# Fitting a minibinder to an S24/S26 family peptidase, one change at a time

The target is an S24/S26 family peptidase from Bacillota, and the sequence shown may be one domain of it. The binder is a minibinder of 93 residues. Every structure and every outcome described here was computed, and none was measured in a laboratory.

Target sequence: MKQTGNIEQCLKDMGFAVVPISGTSMWPLLKEGKSQVQLVSGRTKQLKKGDIVLYRRKDGTLVLHRIIKIVKNNTYLVCGDHQWKSEEQIREDQILAAAQGFFINGRYIDEKIWWYRLYQKIWNGNLTIRRCCLAFLRLTGLEKKSLK

Starting binder sequence: MSFREKAEKASEVADEMDETESEKELKELDKEYLSLMKQLMKKLRVLAKQAEKAKANGGDITAILQDQAGRKKLMDAFGVSEEDVDFLLDMFQ

Co-folded model of the target and the binder:
Amino acid sequence: MKQTGNIEQCLKDMGFAVVPISGTSMWPLLKEGKSQVQLVSGRTKQLKKGDIVLYRRKDGTLVLHRIIKIVKNNTYLVCGDHQWKSEEQIREDQILAAAQGFFINGRYIDEKIWWYRLYQKIWNGNLTIRRCCLAFLRLTGLEKKSLK
Amino acid sequence: MSFREKAEKASEVADEMDETESEKELKELDKEYLSLMKQLMKKLRVLAKQAEKAKANGGDITAILQDQAGRKKLMDAFGVSEEDVDFLLDMFQ
């Protein structure tokens, strides 16, 4: 995680950073080796359900997950898109930036594009529905094809 | 109204619901949102059926998107551009 410190400093200095995706926790939207995320620190002032955020866990690890729910006292429930168990009690001061857009296989996708907004509504609507969708993608072979 | 147009409208309704404080207006918007989402999910279930059929035949649905006739049928059925289909292919390849 050598670049973790560089990302935080870049966000402080520039107000934004474009970071590569590591791991599979944001699949199917974001894939390791093929996707990057445009993060903007100023977006933490108006966080919404469905935003993808970069936050620091108590152990110092930087994580990129989606806000599932906004709870009282400025805390958040988050969950990776490839998961269906949420991480609770994420505080606003743990959140360094939120995504403004994505690079998928070299193409920039603005968060306002119509199919992303639909994906976001489906994925955030109900974690049980998400779990069923993920099971469907696995059983049809699309998960294996995409992650190979 | 195409699938794309319905999706855009559903997203607009959802945004309006987030900004509306009136309980009466929220109930009306929720009704519209659920109706649109039901129609969208019905169409997606048809696509899901095609994906299952493709898997049963030893392939996957992305082969349909690489075939020019199948690609055109998808584009016409959903009202989506060739660029949208290219993104879908990129996500699963």
């Amino acid at each position: 995680m050598k670049q973790t410190g560089n990302i935080e400093q870049c966000l402080k200095d520039m107000g934004f950073a474009v970071v590569p995706i590591s791991g599979t926790s944001m699949w199917p939207l974001l894939k390791e080796g093929k996707s990057q995320v445009q993060l903007v620190s100023g977006r933490t002032k108006q966080l919404k359900k469905g935003d993808i955020v970069l936050y620091r866990r108590k152990d110092g690890t930087l994580v990129l997950h989606r806000i599932i729910k906004i709870v009282k006292n400025n805390t958040y429930l988050v969950c990776g898109d490839h998961q269906w168990k949420s991480e609770e009690q994420i505080r606003e001061d743990q959140i360094l930036a939120a995504a403004q857009g994505f690079f998928i296989n070299g193409r920039y996708i603005d968060e306002k594009i119509w199919w992303y907004r639909l994906y976001q509504k489906i994925w955030n609507g109900n974690l049980t529905i998400r779990r069923c969708c993920l099971a469907f993608l696995r059983l049809t072979g699309l998960e294996k094809k995409s992650l190979k | 109204m195409s699938f794309r147009e319905k999706a855009e409208k559903a997203s607009e309704v959802a945004d309006e619901m987030d900004e509306t404080e009136s309980e009466k207006e929220l109930k009306e918007l929720d009704k519209e949102y659920l109706s649109l989402m039901k129609q969208l999910m019905k169409k997606l279930r048809v696509l899901a059926k095609q994906a299952e059929k493709a898997k049963a035949n030893g392939g996957d649905i992305t082969a349909i998107l690489q075939d020019q006739a199948g690609r055109k049928k998808l584009m016409d059925a959903f009202g989506v551009s060739e660029e949208d289909v290219d993104f879908l292919l990129d996500m699963f390849q």

## The site and the starting design

The target's site is greasy, with a scatter of positive charge. One helix supplies W114, W115, R117, L118, K121 and I122. Further along the chain, helical residues F136, L137, T140, L142 and K145 add a second surface. Strand residues R107 and I109 and loop residues W27, P28 and K31 complete it.

In the starting model, the binder's helix 1 lay along the first of these helices. F3 and A7 packed against the target's W114 and L118, and D15 formed a salt bridge with R117. Helix 2 reached I122, F136 and T140 through M37, M41, A48 and K55. Helix 5 placed F87, M91 and F92 against the strands, the loops and the second helical surface.

Each design below was built on the working design, meaning the best one so far. Its changes were carried forward only if it was predicted to be better.

## D15F

D15 sits on the binder's helix 1, where its negative charge formed a salt bridge with the target's R117. The change put a phenylalanine there.

Swapping in D15F was predicted to leave the binder a far weaker binder of the target, so D15 stayed. The model could not settle on a trustworthy placement for the variant, which leaves no new contacts to read. A likely reason is the lost charge: phenylalanine cannot form a salt bridge with arginine.

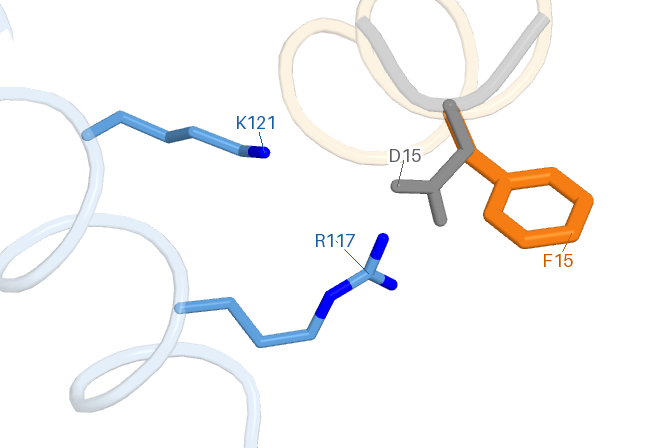
Close-up of D15F, with the old side chain in gray, the new one in orange and the target's R117 and K121 in blue, the variant laid onto the earlier design's pose. Each close-up shows one of several predicted models, with close polar atoms joined by dashes; a bond that most other predictions lack is treated as absent in the text.

## Y33D

Y33, on the binder's helix 2, sat at the edge of the interface and made only slight contact with the target's K121. The change replaced this large aromatic side chain with a small, negatively charged one.

Y33D was predicted to leave the binder a far weaker one, and Y33 was kept. Again the variant had no reliable modelled pose. The contacts do not explain the size of this loss, since an acid near a lysine might have been expected to help.

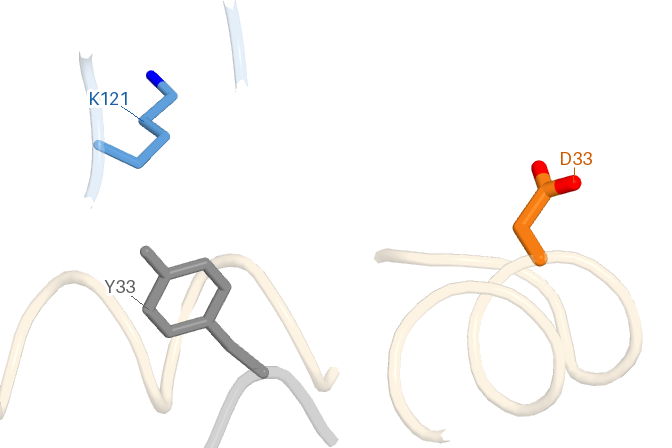
Close-up of Y33D beside the target's K121, the variant laid onto the earlier design's pose.

## A7Y

A7 lies on the binder's helix 1, its small methyl side chain packed against the target's W114 and L118. The change introduced tyrosine, which is much bulkier and carries a hydroxyl group.

In the predictions, the binder bearing A7Y fell far short of the working design, and alanine stayed. No dependable pose emerged. The probable problem is size: a residue already in contact with the target through a methyl group may have little room for a ring.

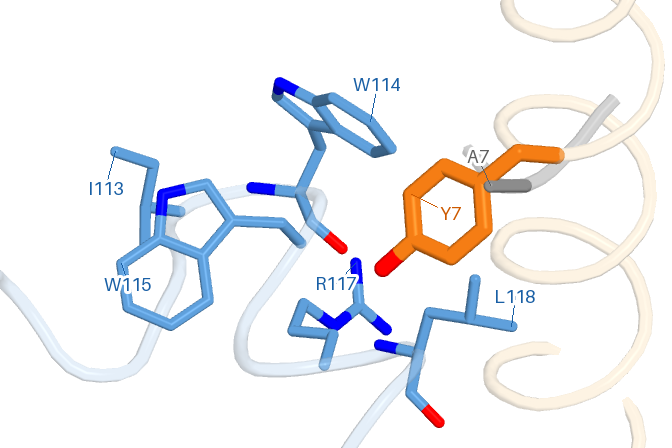
Close-up of A7Y near the target's W114 and L118, with I113, W115 and R117 also drawn, the variant laid onto the earlier design's pose.

## D15W

This design returned to D15, still paired with the target's R117, and replaced it with tryptophan, the largest aromatic side chain.

The D15W variant was predicted to lose a great deal of affinity for the target, and D15 was retained. The model gave no firm placement for W15. As with D15F, the simplest inference is that an uncharged ring does not replace the acid facing R117.

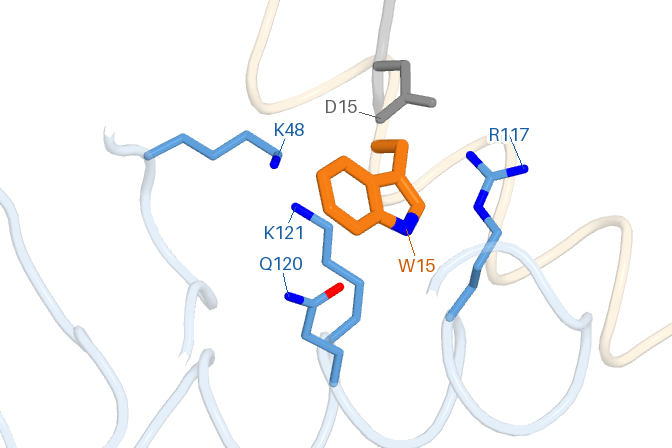
Close-up of D15W, with the target's K48, R117, Q120 and K121 drawn.

## F3L

F3, near the start of the binder's helix 1, packed its aromatic ring against the target's W114 and L118. The change to leucine kept the side chain greasy but removed the ring.

Swapping in F3L was predicted to leave the binder a far weaker binder of the target, so F3 remained. The variant's pose was too uncertain to show what L3 would touch. Leucine is smaller and lacks an aromatic face, so it may cover W114 less well.

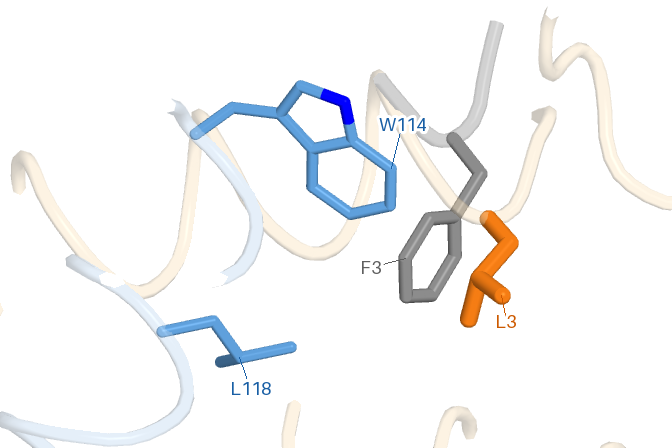
Close-up of F3L at the target's W114 and L118.

## A7W, E8R and K55I

Three changes came together here. On the binder's helix 1, A7 packed on the target's W114 and L118, and its neighbor E8 packed on W114. On helix 2, K55 packed on T140. The new residues were a bulky tryptophan, a positively charged arginine and a greasy isoleucine.

Together, A7W, E8R and K55I were predicted to leave the binder a far weaker one, and none was carried forward. No convincing pose was found. The large ring at position 7 is a plausible contributor, given the result for A7Y, but this design cannot separate the three effects.

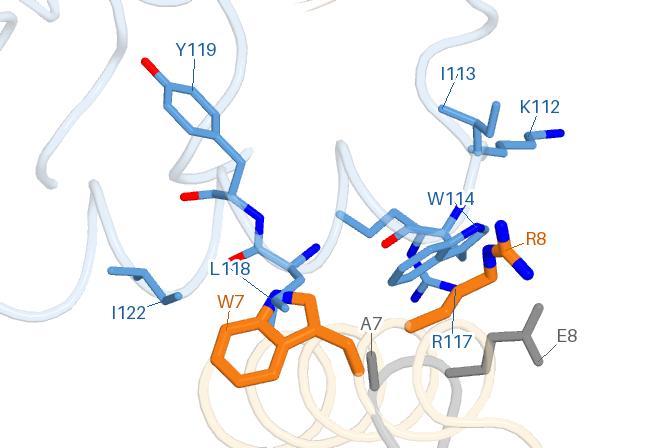
Close-up of A7W and E8R around the target's W114, R117 and L118, with K112, I113, Y119 and I122 also drawn, the variant laid onto the earlier design's pose.

## A10L

A10 is on the binder's helix 1, one turn beyond A7, and had no steady contact with the target. The change to leucine offered a longer, greasy side chain.

The binder bearing A10L outperformed the working design in the predictions and became the new working design. L10 now packed against the target's K121. Lysine has a long hydrocarbon chain beneath its charge, and leucine probably gained by covering part of it.

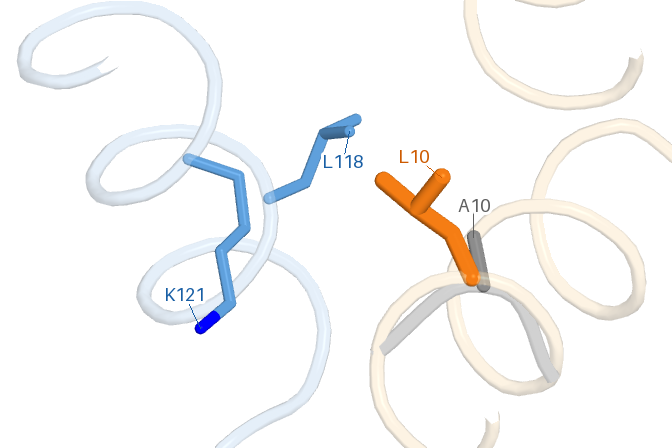
Close-up of A10L, with the target's L118 and K121 drawn.

## F87Q

F87, on the binder's helix 5, packed against the target's R107 and W115. The change exchanged its aromatic ring for glutamine, which is polar and can form hydrogen bonds.

The F87Q variant was predicted to gain affinity for the target, and Q87 joined L10 in the working design. Q87 kept the contacts with R107 and W115, added packing on I109 and formed a hydrogen bond to W115. Nearby, the binder's L88 and M91 also came to rest on W115, while F92 lost its contact with W27. The new hydrogen bond is a reasonable explanation for the gain, though those shifts may have contributed.

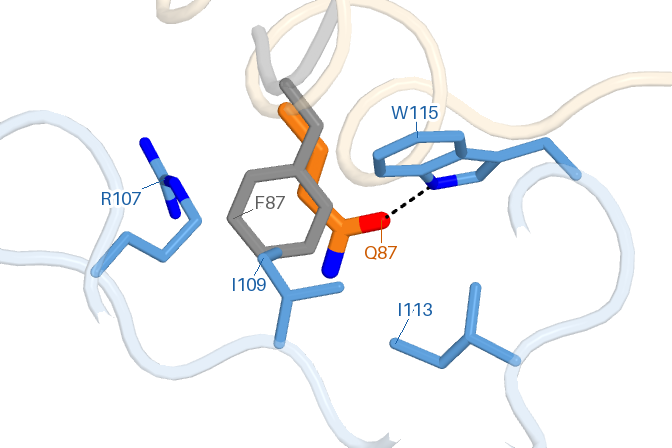
Close-up of F87Q, with the target's R107, I109, I113 and W115 drawn.

## A14L

A14 is on the binder's helix 1, just before D15, and only grazed the target's K121. The change was again alanine to leucine.

Swapping in A14L was predicted to leave the binder a far weaker binder of the target, so A14 was kept. L14 did pack on K121, and D15 gained a salt bridge with that same lysine. In exchange, L10 and M37 both lost their contacts with K121, and M37 also came away from I122. The bulkier side chain may have displaced its neighbors, costing more than it added.

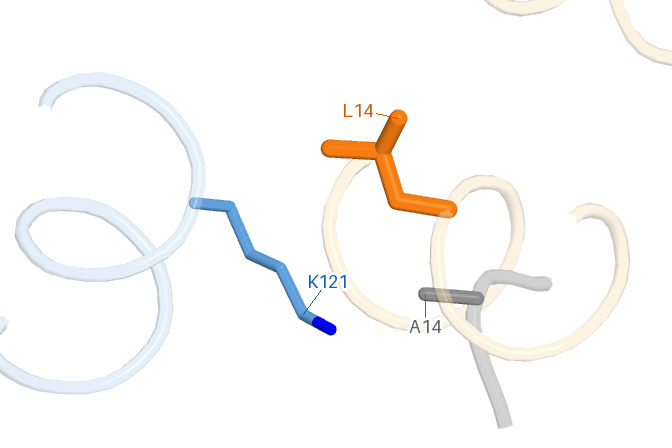
Close-up of A14L beside the target's K121.

## R4K

R4, near the start of the binder's helix 1, packed against the target's W114. Lysine preserves the positive charge on a differently shaped side chain.

R4K was predicted to leave the binder an equally good one, and with no gain to bank, R4 stayed for the time being. K4 still packed on W114, although the binder's E8 lost its contact there. Like charge and a similar long chain probably account for the even result.

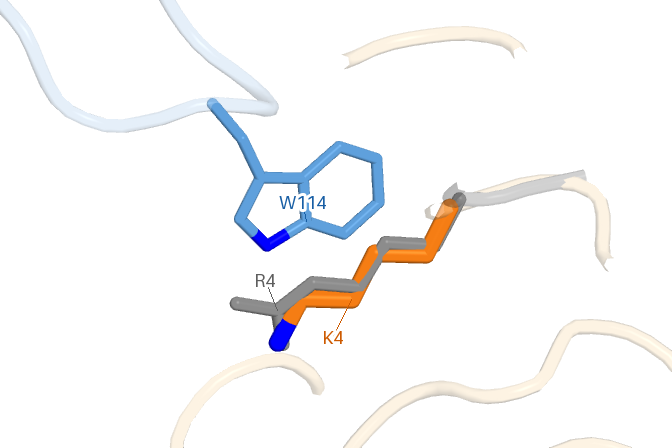
Close-up of R4K at the target's W114.

## E82D

E82 lies on the binder's helix 5 and had no steady contact with the target. Aspartate carries the same negative charge on a side chain one carbon shorter.

The binder bearing E82D was predicted to perform like the working design, and E82 was retained. D82 made no steady contact either. Elsewhere, F92 regained W27 while I61 lost L142. A mild change outside the contact surface would be expected to matter little.

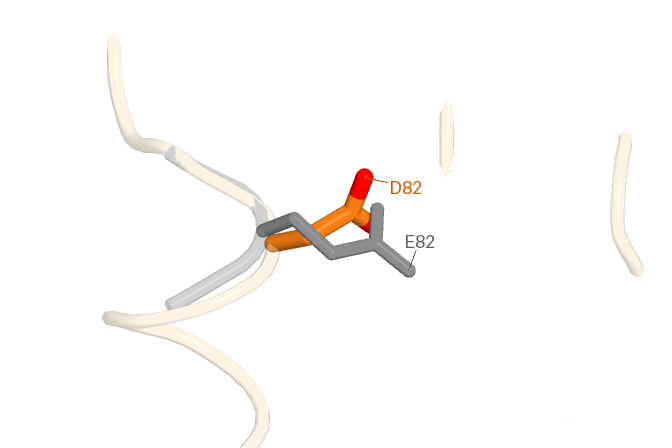
Close-up of E82D, where no target residue is close enough to be drawn.

## R4K, E52Q and K55V

R4K came back with two changes on the binder's helix 2. R4 packed on the target's W114. E52 only brushed T140. K55 packed on L139 and T140, and its side chain hydrogen-bonded to the backbone of L139. The changes removed the charge at both helix 2 positions.

With R4K, E52Q and K55V together, the variant was predicted to gain affinity for the target, and all three were carried forward. K4 kept W114, Q52 packed on F136, and V55 kept T140 but gave up L139 and its hydrogen bond. I61 gained T140 and F92 gained W27, while L88 lost W115. Since R4K alone had come out even, the helix 2 changes are the likelier source, perhaps because uncharged side chains suit this greasy patch. Nothing here separates E52Q from K55V.

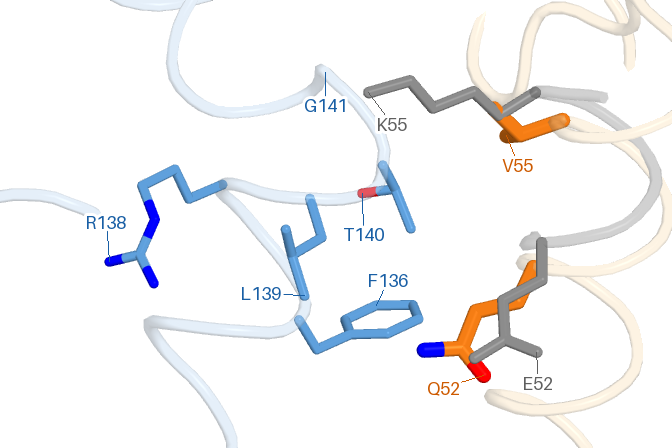
Close-up of K55V and E52Q near the target's F136 and T140, with R138, L139 and G141 also drawn.

## K4D, D90W and F92L

This design changed both ends of the interface. K4 packed on the target's W114. On helix 5, the binder's D90 formed a salt bridge with R107 and a hydrogen bond to N105, while F92 packed on W27, L137, L142 and S146. The changes reversed the charge at position 4, put a large ring in place of the acid at 90 and removed the ring at 92.

Swapping in K4D, D90W and F92L was predicted to leave the binder a far weaker binder of the target, and all three original residues stayed. No trustworthy pose was obtained. Losing the charge pairing with R107 could have hurt, but the three effects cannot be told apart.

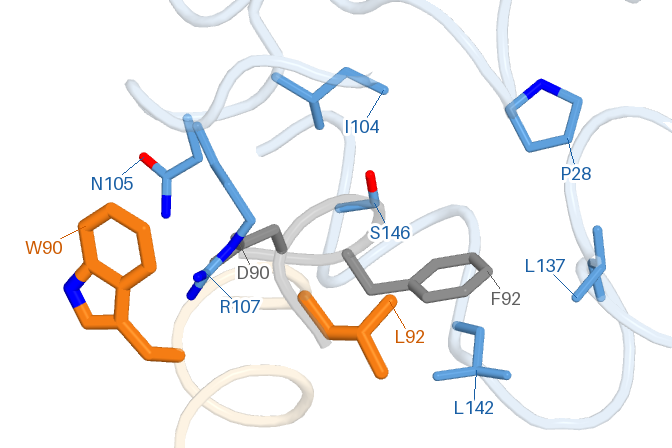
Close-up of D90W and F92L, with the target's P28, I104, N105, R107, L137, L142 and S146 drawn, the variant laid onto the earlier design's pose.

## M91S

M91, on the binder's helix 5, packed its long, greasy side chain against the target's P28 and W115. Serine is short and polar.

M91S was predicted to leave the binder a far weaker one, so M91 was kept. The model did not place the variant with any confidence. Serine probably offers too little greasy surface to cover the proline and tryptophan.

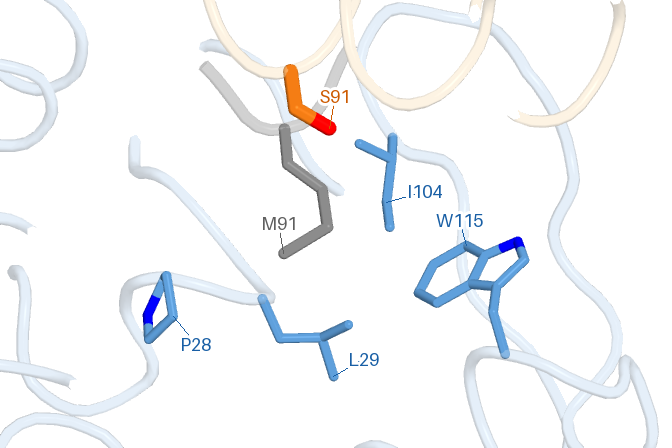
Close-up of M91S, with the target's P28, L29, I104 and W115 drawn, the variant laid onto the earlier design's pose.

## K4F

K4 packed on the target's W114. The change put an aromatic ring next to that tryptophan, at the cost of the positive charge.

The binder bearing K4F fell far short of the working design in the predictions, and K4 remained. Once more there was no reliable pose. Arginine and lysine were both tolerated here, so positive charge may matter, but the modelled contacts show no partner for it.

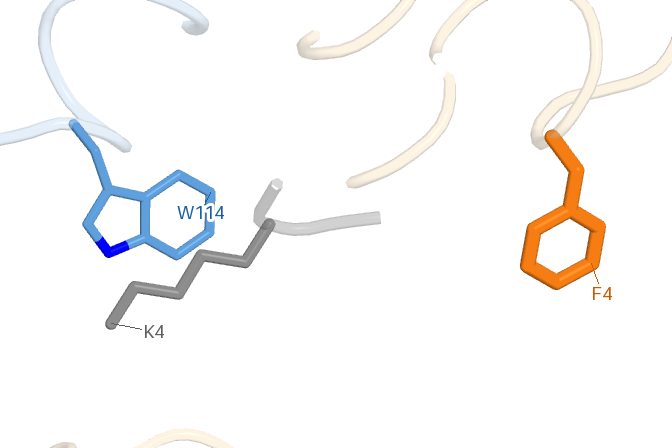
Close-up of K4F at the target's W114, the variant laid onto the earlier design's pose.

## The final design

The best design overall was the one that combined A10L, F87Q, R4K, E52Q and K55V. It was predicted to bind far better than the starting design, with a confidently modelled interface.

Final binder sequence: MSFKEKAEKLSEVADEMDETESEKELKELDKEYLSLMKQLMKKLRVLAKQAQKAVANGGDITAILQDQAGRKKLMDAFGVSEEDVDQLLDMFQ

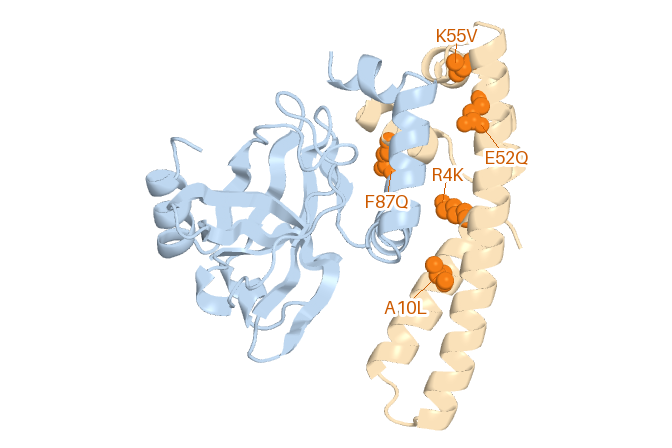
The whole final complex, with the target in pale blue, the binder in pale orange and the side chains that differ from the start shown as orange spheres.

## What this target wants from a binder

The predictions favor a helix 1 that matches the target's W114–K121 stretch residue by residue. Position 3 should keep its phenylalanine against W114 and L118. Position 4 favors a long, positively charged side chain; phenylalanine did badly there, and aspartate appeared only in a losing combination. Position 7 should stay small. Position 10 has room for a leucine over K121, but position 14 does not, so greasy bulk helps only where neighboring contacts survive. Position 15 needs its acid for R117, and aromatic replacements are best avoided.

On helix 2, the predictions favor keeping Y33, though the reason is unclear. Uncharged side chains at 52 and 55, near F136 and T140, look favorable as a pair, with their separate shares unknown.

On helix 5, glutamine at 87 suits W115, R107 and I109, and methionine at 91 suits P28 and W115. D90, facing R107 and N105, and F92, in its greasy pocket of W27, L137 and L142, are sensible to keep, although they were tested only together with another change.

The broad lesson is to match acids to the target's exposed arginines, cover its tryptophans with side chains of suitable size, and check that any added bulk does not push good neighbors away.